The target was a LysR family transcriptional regulator from Streptomycetaceae, possibly a single domain of it.

Target sequence: MADEVRSVMPSIRQARAALDELEDALVDREVDVPDLSAGLRVTPMGAVLVQLRPLLPTELLLIAEALRH

Starting antibody Fv, numbered sequentially along each chain: VH: QVQLQESGPGLVKPSETLSLTCTVSGGSGFDDEYYWGWIRQPPGKGLEWIGSIRASGRTRYNPSLKSRVTISVDTSKNQFSLKMNSMTAADTAVYYCARADDEFDFSENVFFYDYFGYWGQGTLVTVSS VL: QSALTQPPSVSGAPGQRVAISCTGSSAVNLANTYVHWYQQLPRTAPKLLIYGNNIRPSGVPDRFSGSQSGTSASLVITGLQPEDEADYFCQSQKSSRRLSVFGTGTKVTVL

Here is the predicted structure of the unmutated complex.
Amino acid sequence: MADEVRSVMPSIRQARAALDELEDALVDREVDVPDLSAGLRVTPMGAVLVQLRPLLPTELLLIAEALRH
Amino acid sequence: QVQLQESGPGLVKPSETLSLTCTVSGGSGFDDEYYWGWIRQPPGKGLEWIGSIRASGRTRYNPSLKSRVTISVDTSKNQFSLKMNSMTAADTAVYYCARADDEFDFSENVFFYDYFGYWGQGTLVTVSS
Amino acid sequence: QSALTQPPSVSGAPGQRVAISCTGSSAVNLANTYVHWYQQLPRTAPKLLIYGNNIRPSGVPDRFSGSQSGTSASLVITGLQPEDEADYFCQSQKSSRRLSVFGTGTKVTVL
């Protein structure tokens, strides 16, 4: 069990880094959609998924508009 | 085990720029996506987080200091650095570098992060004419 | 105006229990984040004591425990020893988990 945690920790840090890049991009574009994470999920196959919090429809529209320009 | 060591001048004149370097040895170095932080402590006072950086160059800064702080990384030298402009007497402090650690608890499906598990010894920087 | 407030000092006799509070604010709502604790012995770097509210790293004695409830967190030292005389800092993150904030610090004196 401790060895399994150690073996996936690099993937967990990479997933966190990817989430941080997304949140930074939103801040850089002045998109007001803070605190996106609802945690991480490690699948039985060892894949690491980032769980996002529920988003308001207006938040989705803000992201969509930012991606267009 | 990872080890961190601060280096740089101990004396800085008012209005000048502080430049410090942290050399990272042992552990996985910069191969993993840890955040590497700078924290300072004025003599007899509390700790203040200045900012952090990942090996990719992505930074985070304390908003109260952001306008005069730059943190950078040189992965080829296993180093990250702090520059702080417009130093004043209020910036006299011990400056620490540290690694932000994380851990995932599979039984509770919980991720703990942004705690500083490894610290340098600290270096005193005095701002005086 | 620190976002995390601690009492400036607490004291106790050897063997007694002391508690150190860490109180958040609207900017750092402890109900929505984790609290970490550091011990700083005189003239040394801080050392991680507790992370994730209540988890002790390897090598930290079990007389140190942490908890979080509502907008407040607490570090408790039972069986107080002379070597526990140090400064203690809580740490958490402003509403974004990437902006670290340290508490104001508490000096523990062993009488």

Structures and effects on binding were all predicted by a model, and none was measured.

Step 1 changed heavy Glu33, which lay against target Arg13 from CDR-H1, to Phe. Computed binding stayed about level, and the starting design remained the working design. Phe33 also rested on Arg13 and made a backbone hydrogen bond with target Arg16, so the ring apparently offered about as much as the acid.

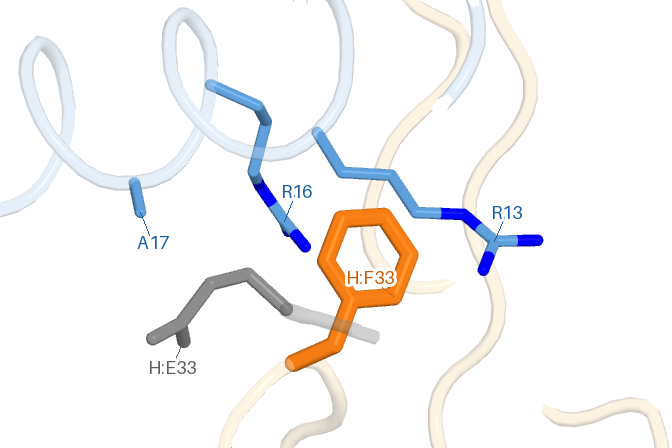
Heavy Glu33 to Phe near target Arg13, Arg16 and Ala17, with the old side chain gray, the new one orange and target residues blue. Throughout, dashed lines are the polar contacts of just the one model drawn; a bond that most other predictions lack is treated as absent in the text.

Step 2 mutated heavy Tyr35, which leaned on target Asp20, to Gly. The variant ranked about the same and was not kept. Gly35 made no lasting contact, but the pose shifted, bringing heavy Phe104 against target Met9 and heavy Asn109 into a backbone hydrogen bond with target Leu40. These may have offset the missing ring.

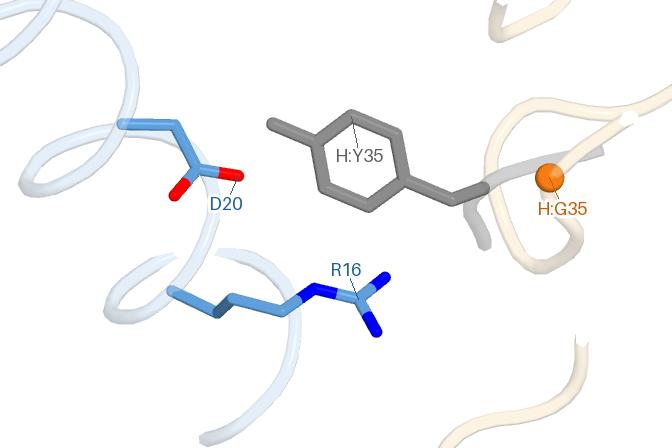
Heavy Tyr35 to Gly, with target Arg16 and Asp20.

In step 3, heavy Asp32, which only grazed target Pro10 and Arg13, became Ser. No real change in binding was predicted, and Asp32 stayed. The serine had no steady partner, consistent with a peripheral position.

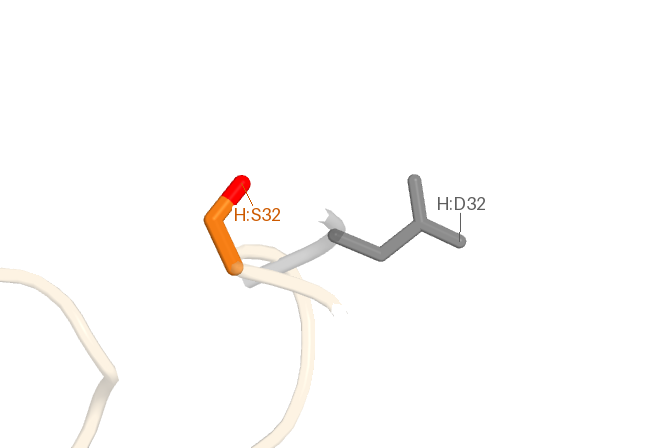
Heavy Asp32 to Ser, with the old binder laid onto the new pose and no target residue close enough to draw.

Step 4 combined heavy Tyr34 to Leu, Asn109 to Asp and Tyr113 to Arg. Tyr34 had packed and hydrogen-bonded against target Arg13, while in CDR-H3 Asn109 brushed target Leu40 and Arg41, and Tyr113 brushed target Arg16. Computed binding went down, and the set was dropped. No reliable pose emerged. Losing the Tyr34 hydrogen bond or placing a positive charge near Arg16 could have contributed, but neither was isolated.

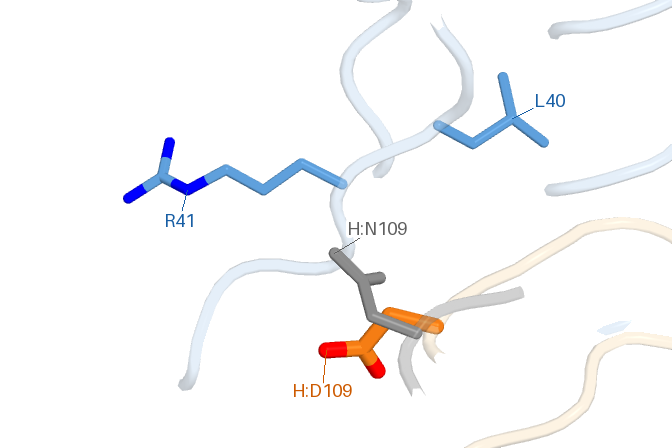
Heavy Asn109 to Asp near target Leu40 and Arg41, with the variant laid onto the earlier pose.

Step 5 changed heavy Glu33, still resting on target Arg13, to Tyr. This was predicted to strengthen binding and gave a new working design. Tyr33 lay against both Arg13 and target Arg16, and aromatic rings generally sit well on arginine side chains. Since Phe had brought no gain, the hydroxyl probably mattered, although the contacts did not show how.

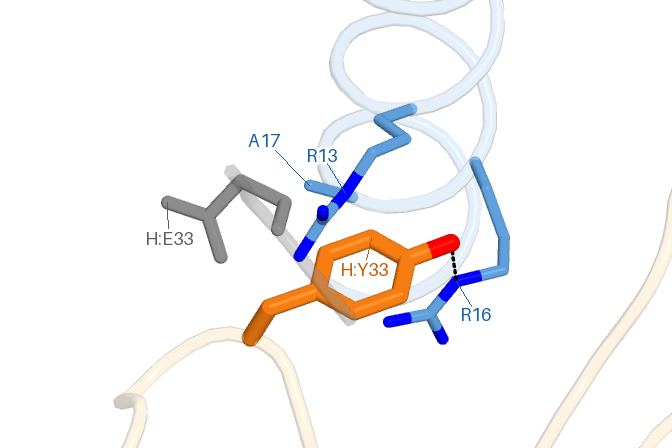
Heavy Glu33 to Tyr, with target Arg13, Arg16 and Ala17.

Step 6 paired heavy Tyr35 to Gln with light Ser95 to Pro. Tyr35 now hydrogen-bonded to target Asp24, and Ser95, in CDR-L3, skimmed target Pro34 and Asp35. The pair ranked worse and was discarded. Neither new residue held a contact, and heavy Arg54 traded its salt bridge with target Glu21 for one with Asp20. Because Gly35 had been tolerated earlier, the lost tyrosine was not a sure explanation; proline may also have constrained its loop.

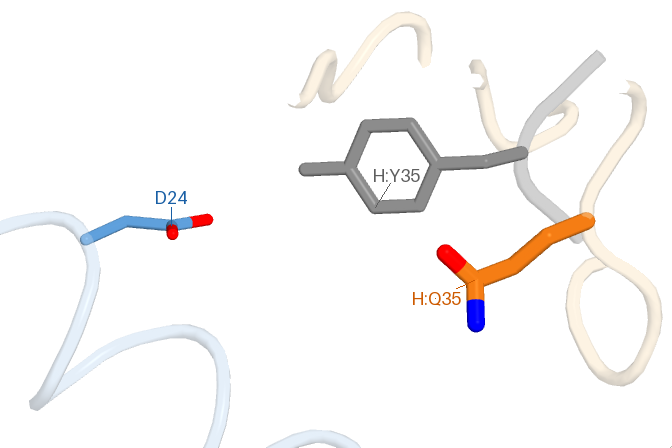
Heavy Tyr35 to Gln, with target Asp24.

Step 7 introduced heavy Tyr33 to Asp and heavy Asn109 to Met. Tyr33 had covered target Arg13 and Arg16, while Asn109 touched target Gly39 and hydrogen-bonded to the Leu40 backbone. Computed binding fell, so the working design was unchanged. Met109 packed against Leu40 and bonded to it backbone to backbone, whereas Asp33 scarcely reached Arg16. Loss of the ring was a plausible cause, though this step could not separate the mutations.

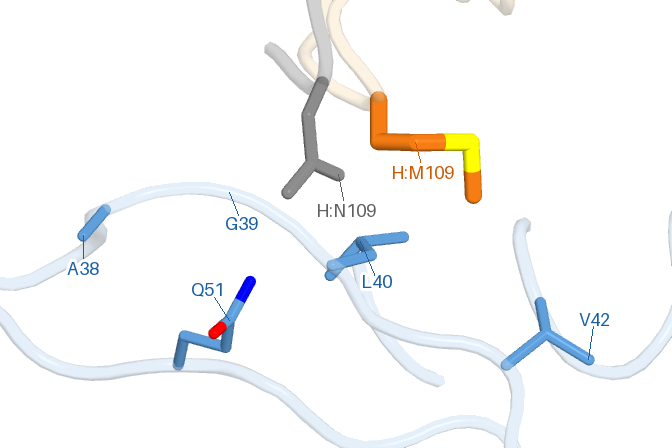
Heavy Asn109 to Met, with target Gly39, Leu40 and Val42.

In step 8, heavy Phe111, seated against target Ile12, Arg16 and Leu40, became Tyr. The mutation was predicted to weaken binding and was not adopted. Tyr111 retained Ile12 and Arg16 but lost Leu40, and heavy Tyr33 came off Arg16. The hydroxyl probably fitted poorly in this largely nonpolar site between helix and strand.

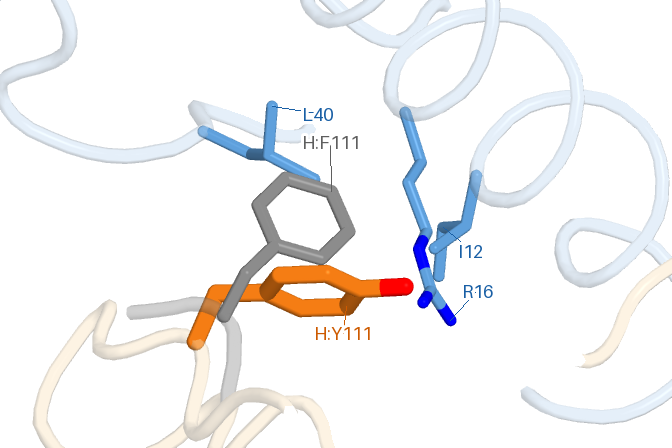
Heavy Phe111 to Tyr, with target Ile12, Arg16 and Leu40.

Step 9 changed heavy Phe104, which packed against target Ile12 and Leu40, to Asp. The variant ranked far worse and was set aside. It could not be placed with confidence, likely because a small charged group cannot cover these aliphatic side chains and is costly to bury.

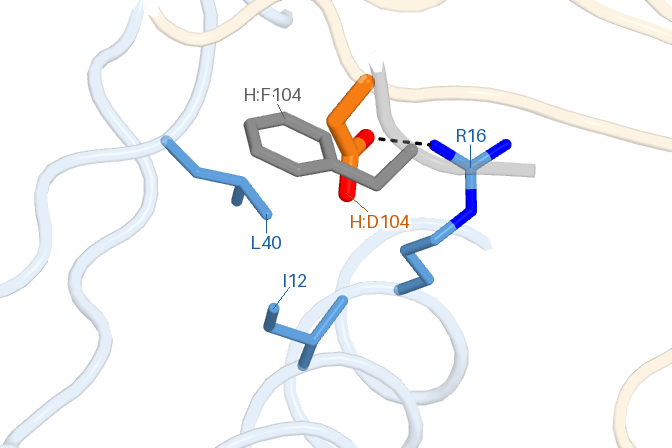
Heavy Phe104 to Asp, with target Ile12, Arg16 and Leu40.

Step 10 combined heavy Phe104 to Ile, at that same contact, with light Ser95 to Arg, at the fringe of target Pro34 and Asp35. Computed binding went down, and neither was kept. The pose was again uncertain. Hydrophobicity without the broad ring may be insufficient at position 104, but Arg95 could also have been responsible.

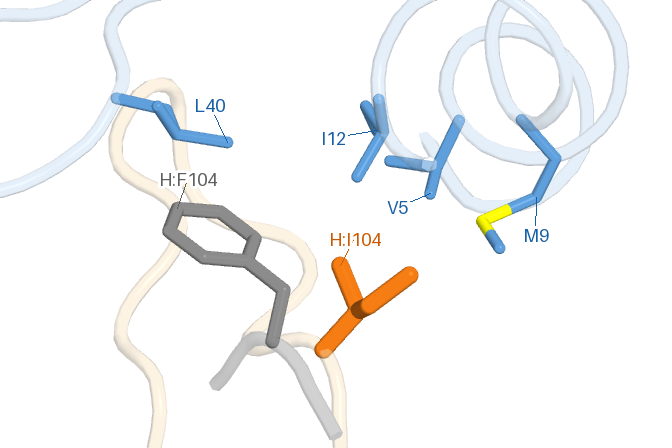
Heavy Phe104 to Ile, with target Val5, Met9, Ile12 and Leu40.

Step 11 brought heavy Glu108 to Arg, heavy Tyr113 to Gly and light Ser96 to Gln. Glu108 had no steady partner, Tyr113 lay on target Arg16, and Ser96 touched target Pro34. Computed binding went up, and all three entered the working design. Arg108 and Gly113 made no lasting contact, while Gln96 packed against target Asp35 and Ser37 and hydrogen-bonded along the stretch from Asp35 to Ser37. A longer amide side chain can reach exposed loop backbone, which may explain the gain, but none of the mutations was tried alone.

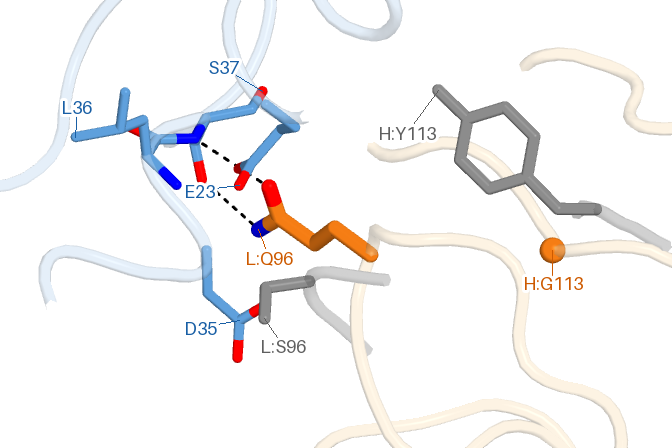
Light Ser96 to Gln and heavy Tyr113 to Gly near target Glu23, Asp35, Leu36 and Ser37, with the old binder laid onto the new pose.

In step 12, heavy Asp102, then salt-bridged to target Arg16, became Tyr. It ranked worse, and Asp102 was retained. Tyr102 packed against target Arg13 and Arg16, but the pose moved, breaking salt bridges from heavy Asp31 to Arg13 and from heavy Arg58 to target Asp24. Heavy Asp114 took over the pairing with Arg16, apparently without making up for the disruption.

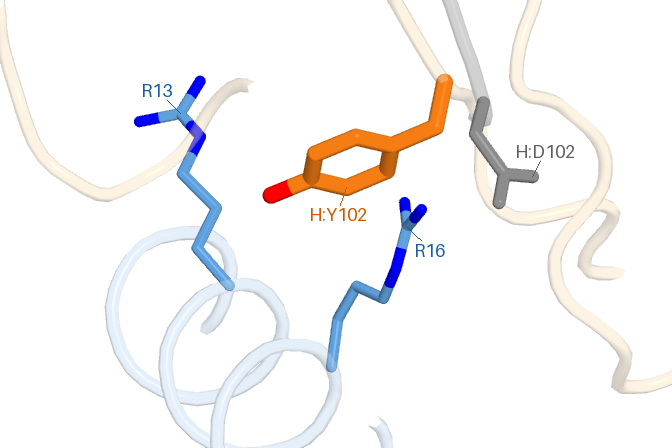
Heavy Asp102 to Tyr, with target Arg13 and Arg16.

Step 13 returned heavy Tyr33, lying on target Arg13, to Glu. Weaker binding was predicted, so Tyr33 stayed. Glu33 made only a backbone hydrogen bond with target Arg16, and light Gln96 lost its bonds to target Leu36 and Ser37. As in step 5, tyrosine packing seemed more useful here than an opposite charge.

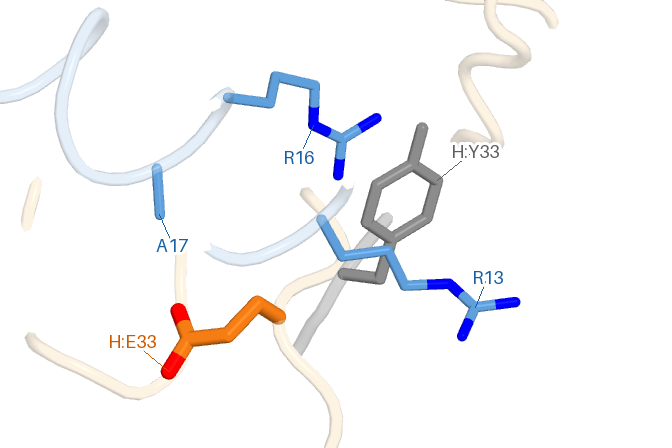
Heavy Tyr33 to Glu, with target Arg13, Arg16 and Ala17.

Step 14 made heavy Asn109 to Met alone, replacing a residue that touched target Gly39 and bonded to the Leu40 backbone. Computed binding rose, and Met109 was carried forward. It formed a backbone-to-backbone hydrogen bond with Leu40 and packed against it, probably extending the nonpolar cover over the strand. This pointed to Asp33 as the liability in step 7, although the background had since changed.

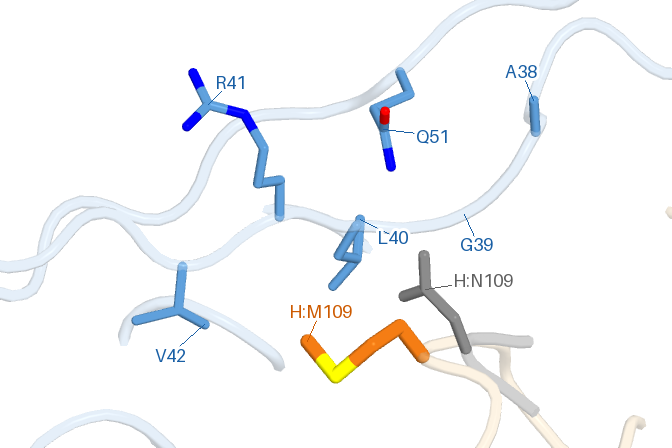
Heavy Asn109 to Met, with target Gly39, Leu40, Arg41 and Val42.

Step 15 paired heavy Arg60 to Tyr, in CDR-H2, with light Arg98 to His. Arg60 had formed salt bridges with target Asp20 and Asp24; Arg98 paired with Asp20 but also pressed against the like-charged target Arg16. The variant ranked better and became the working design. Tyr60 packed and hydrogen-bonded against Asp24, His98 did likewise with Asp20, and heavy Tyr35 gained packing and a hydrogen bond with Arg16. Easing positive-charge crowding while still engaging the acids may have helped, though the individual contributions were unresolved.

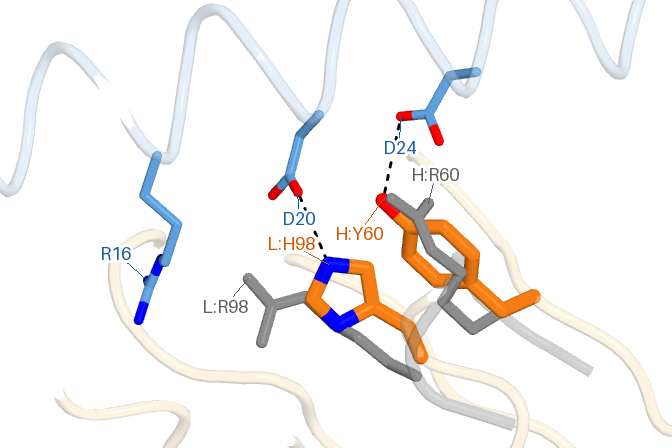
Light Arg98 to His and heavy Arg60 to Tyr, with target Arg16, Asp20 and Asp24.

Step 16 changed heavy Phe111, still against target Ile12, Arg16 and Leu40, to Ile. Computed binding dropped sharply, and Phe111 remained. Ile111 touched the same residues, but heavy Tyr35 and Asp102 lost their hydrogen bonds to Arg16. Together with step 8, this suggested a need for a flat, wholly nonpolar ring, perhaps to position Arg16.

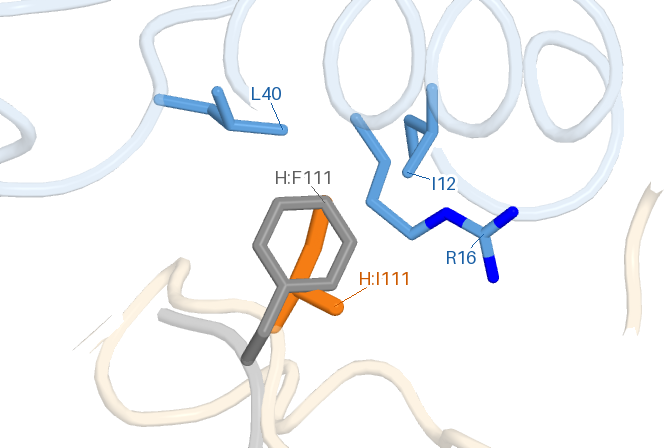
Heavy Phe111 to Ile, with target Ile12, Arg16 and Leu40.

Step 17 combined heavy Tyr35 to Asn, heavy Tyr60 to Phe and light Ser95 to Asp. Tyr35 had hydrogen-bonded to target Arg16 and Asp20, Tyr60 had bonded to target Asp24, and Ser95 lightly touched target Pro34 and Asp35. The set was predicted to weaken binding greatly and was rejected. Asn35 and Phe60 held no steady contact, and Asp95 sat near the like-charged Asp35. Lost hydroxyl bonds and new repulsion were both plausible causes.

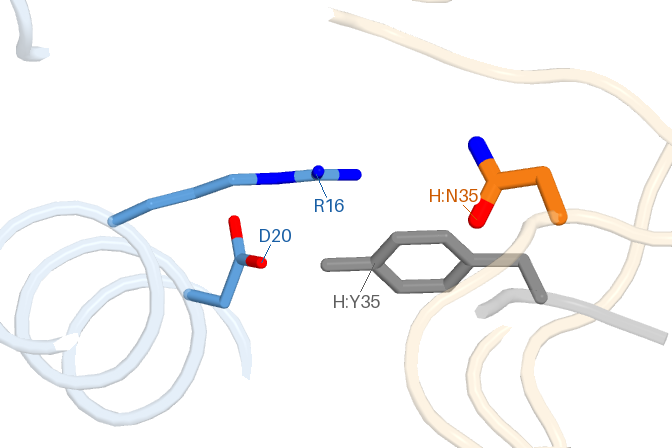
Heavy Tyr35 to Asn, with target Arg16 and Asp20.

Step 18 made heavy Tyr60 to Phe and heavy Phe111 to Arg, altering the residue bonded to target Asp24 and the ring lying on target Ile12, Arg16 and Leu40. The pair ranked far worse and was not kept. No dependable pose was found. Arg111 would put a positive charge in a nonpolar site beside Arg16, and Phe60 lacks the hydroxyl for Asp24, so either could have contributed.

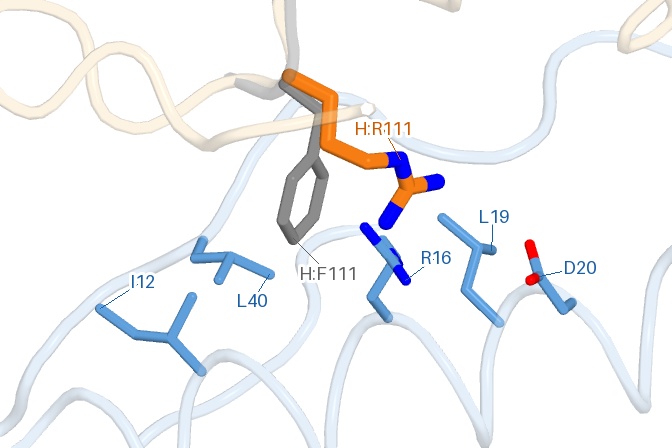
Heavy Phe111 to Arg near target Ile12, Arg16, Asp20 and Leu40, with the variant laid onto the earlier pose.

The best design was that of step 15, which ranked far better than the start and had a confidently predicted interface. It carried heavy Tyr33, Tyr60, Arg108, Met109 and Gly113, with light Gln96 and His98.

Final sequence: VH: QVQLQESGPGLVKPSETLSLTCTVSGGSGFDDYYYWGWIRQPPGKGLEWIGSIRASGRTYYNPSLKSRVTISVDTSKNQFSLKMNSMTAADTAVYYCARADDEFDFSRMVFFGDYFGYWGQGTLVTVSS VL: QSALTQPPSVSGAPGQRVAISCTGSSAVNLANTYVHWYQQLPRTAPKLLIYGNNIRPSGVPDRFSGSQSGTSASLVITGLQPEDEADYFCQSQKSQRHLSVFGTGTKVTVL

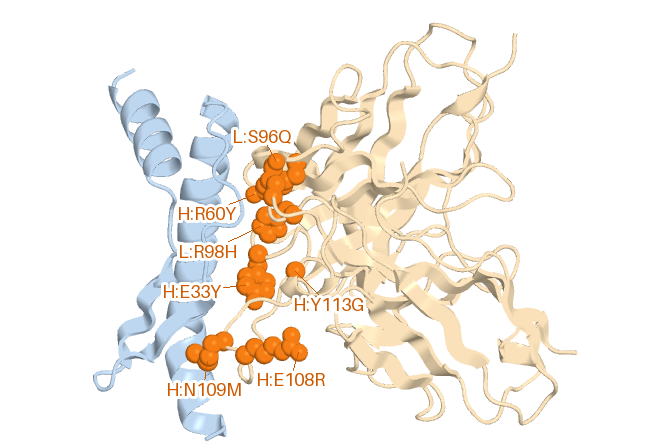
The final complex, with the target pale blue, the binder pale orange and side chains that differ from the start as orange spheres.

The predictions favored nonpolar cover over target Val5, Met9, Ile12 and Leu40, supplied by heavy Phe104, Phe106 and Phe111, with heavy Met109 bonded to the Leu40 backbone. Phe104 and Phe111 had the clearest support, since every variant replacing either ranked worse; Phe106 was never varied. Around target Arg13 and Arg16, they favored tyrosine at heavy 33 and aspartate at heavy 102, with heavy Tyr35 linking Arg16 to Asp20.

On the acidic stretch of target Asp20, Glu23, Asp24 and Asp28, the favored arrangement mixed salt bridges from heavy Arg54, heavy Arg58 and light Arg97 with hydrogen bonds from heavy Tyr60 and light His98. Light Gln96 ended against target Val27. The predictions argued against a charge at heavy 104, a hydroxyl or branched aliphatic side chain at heavy 111, an acid in place of heavy Tyr33 and, less certainly, like charges beside target Arg16 or Asp35.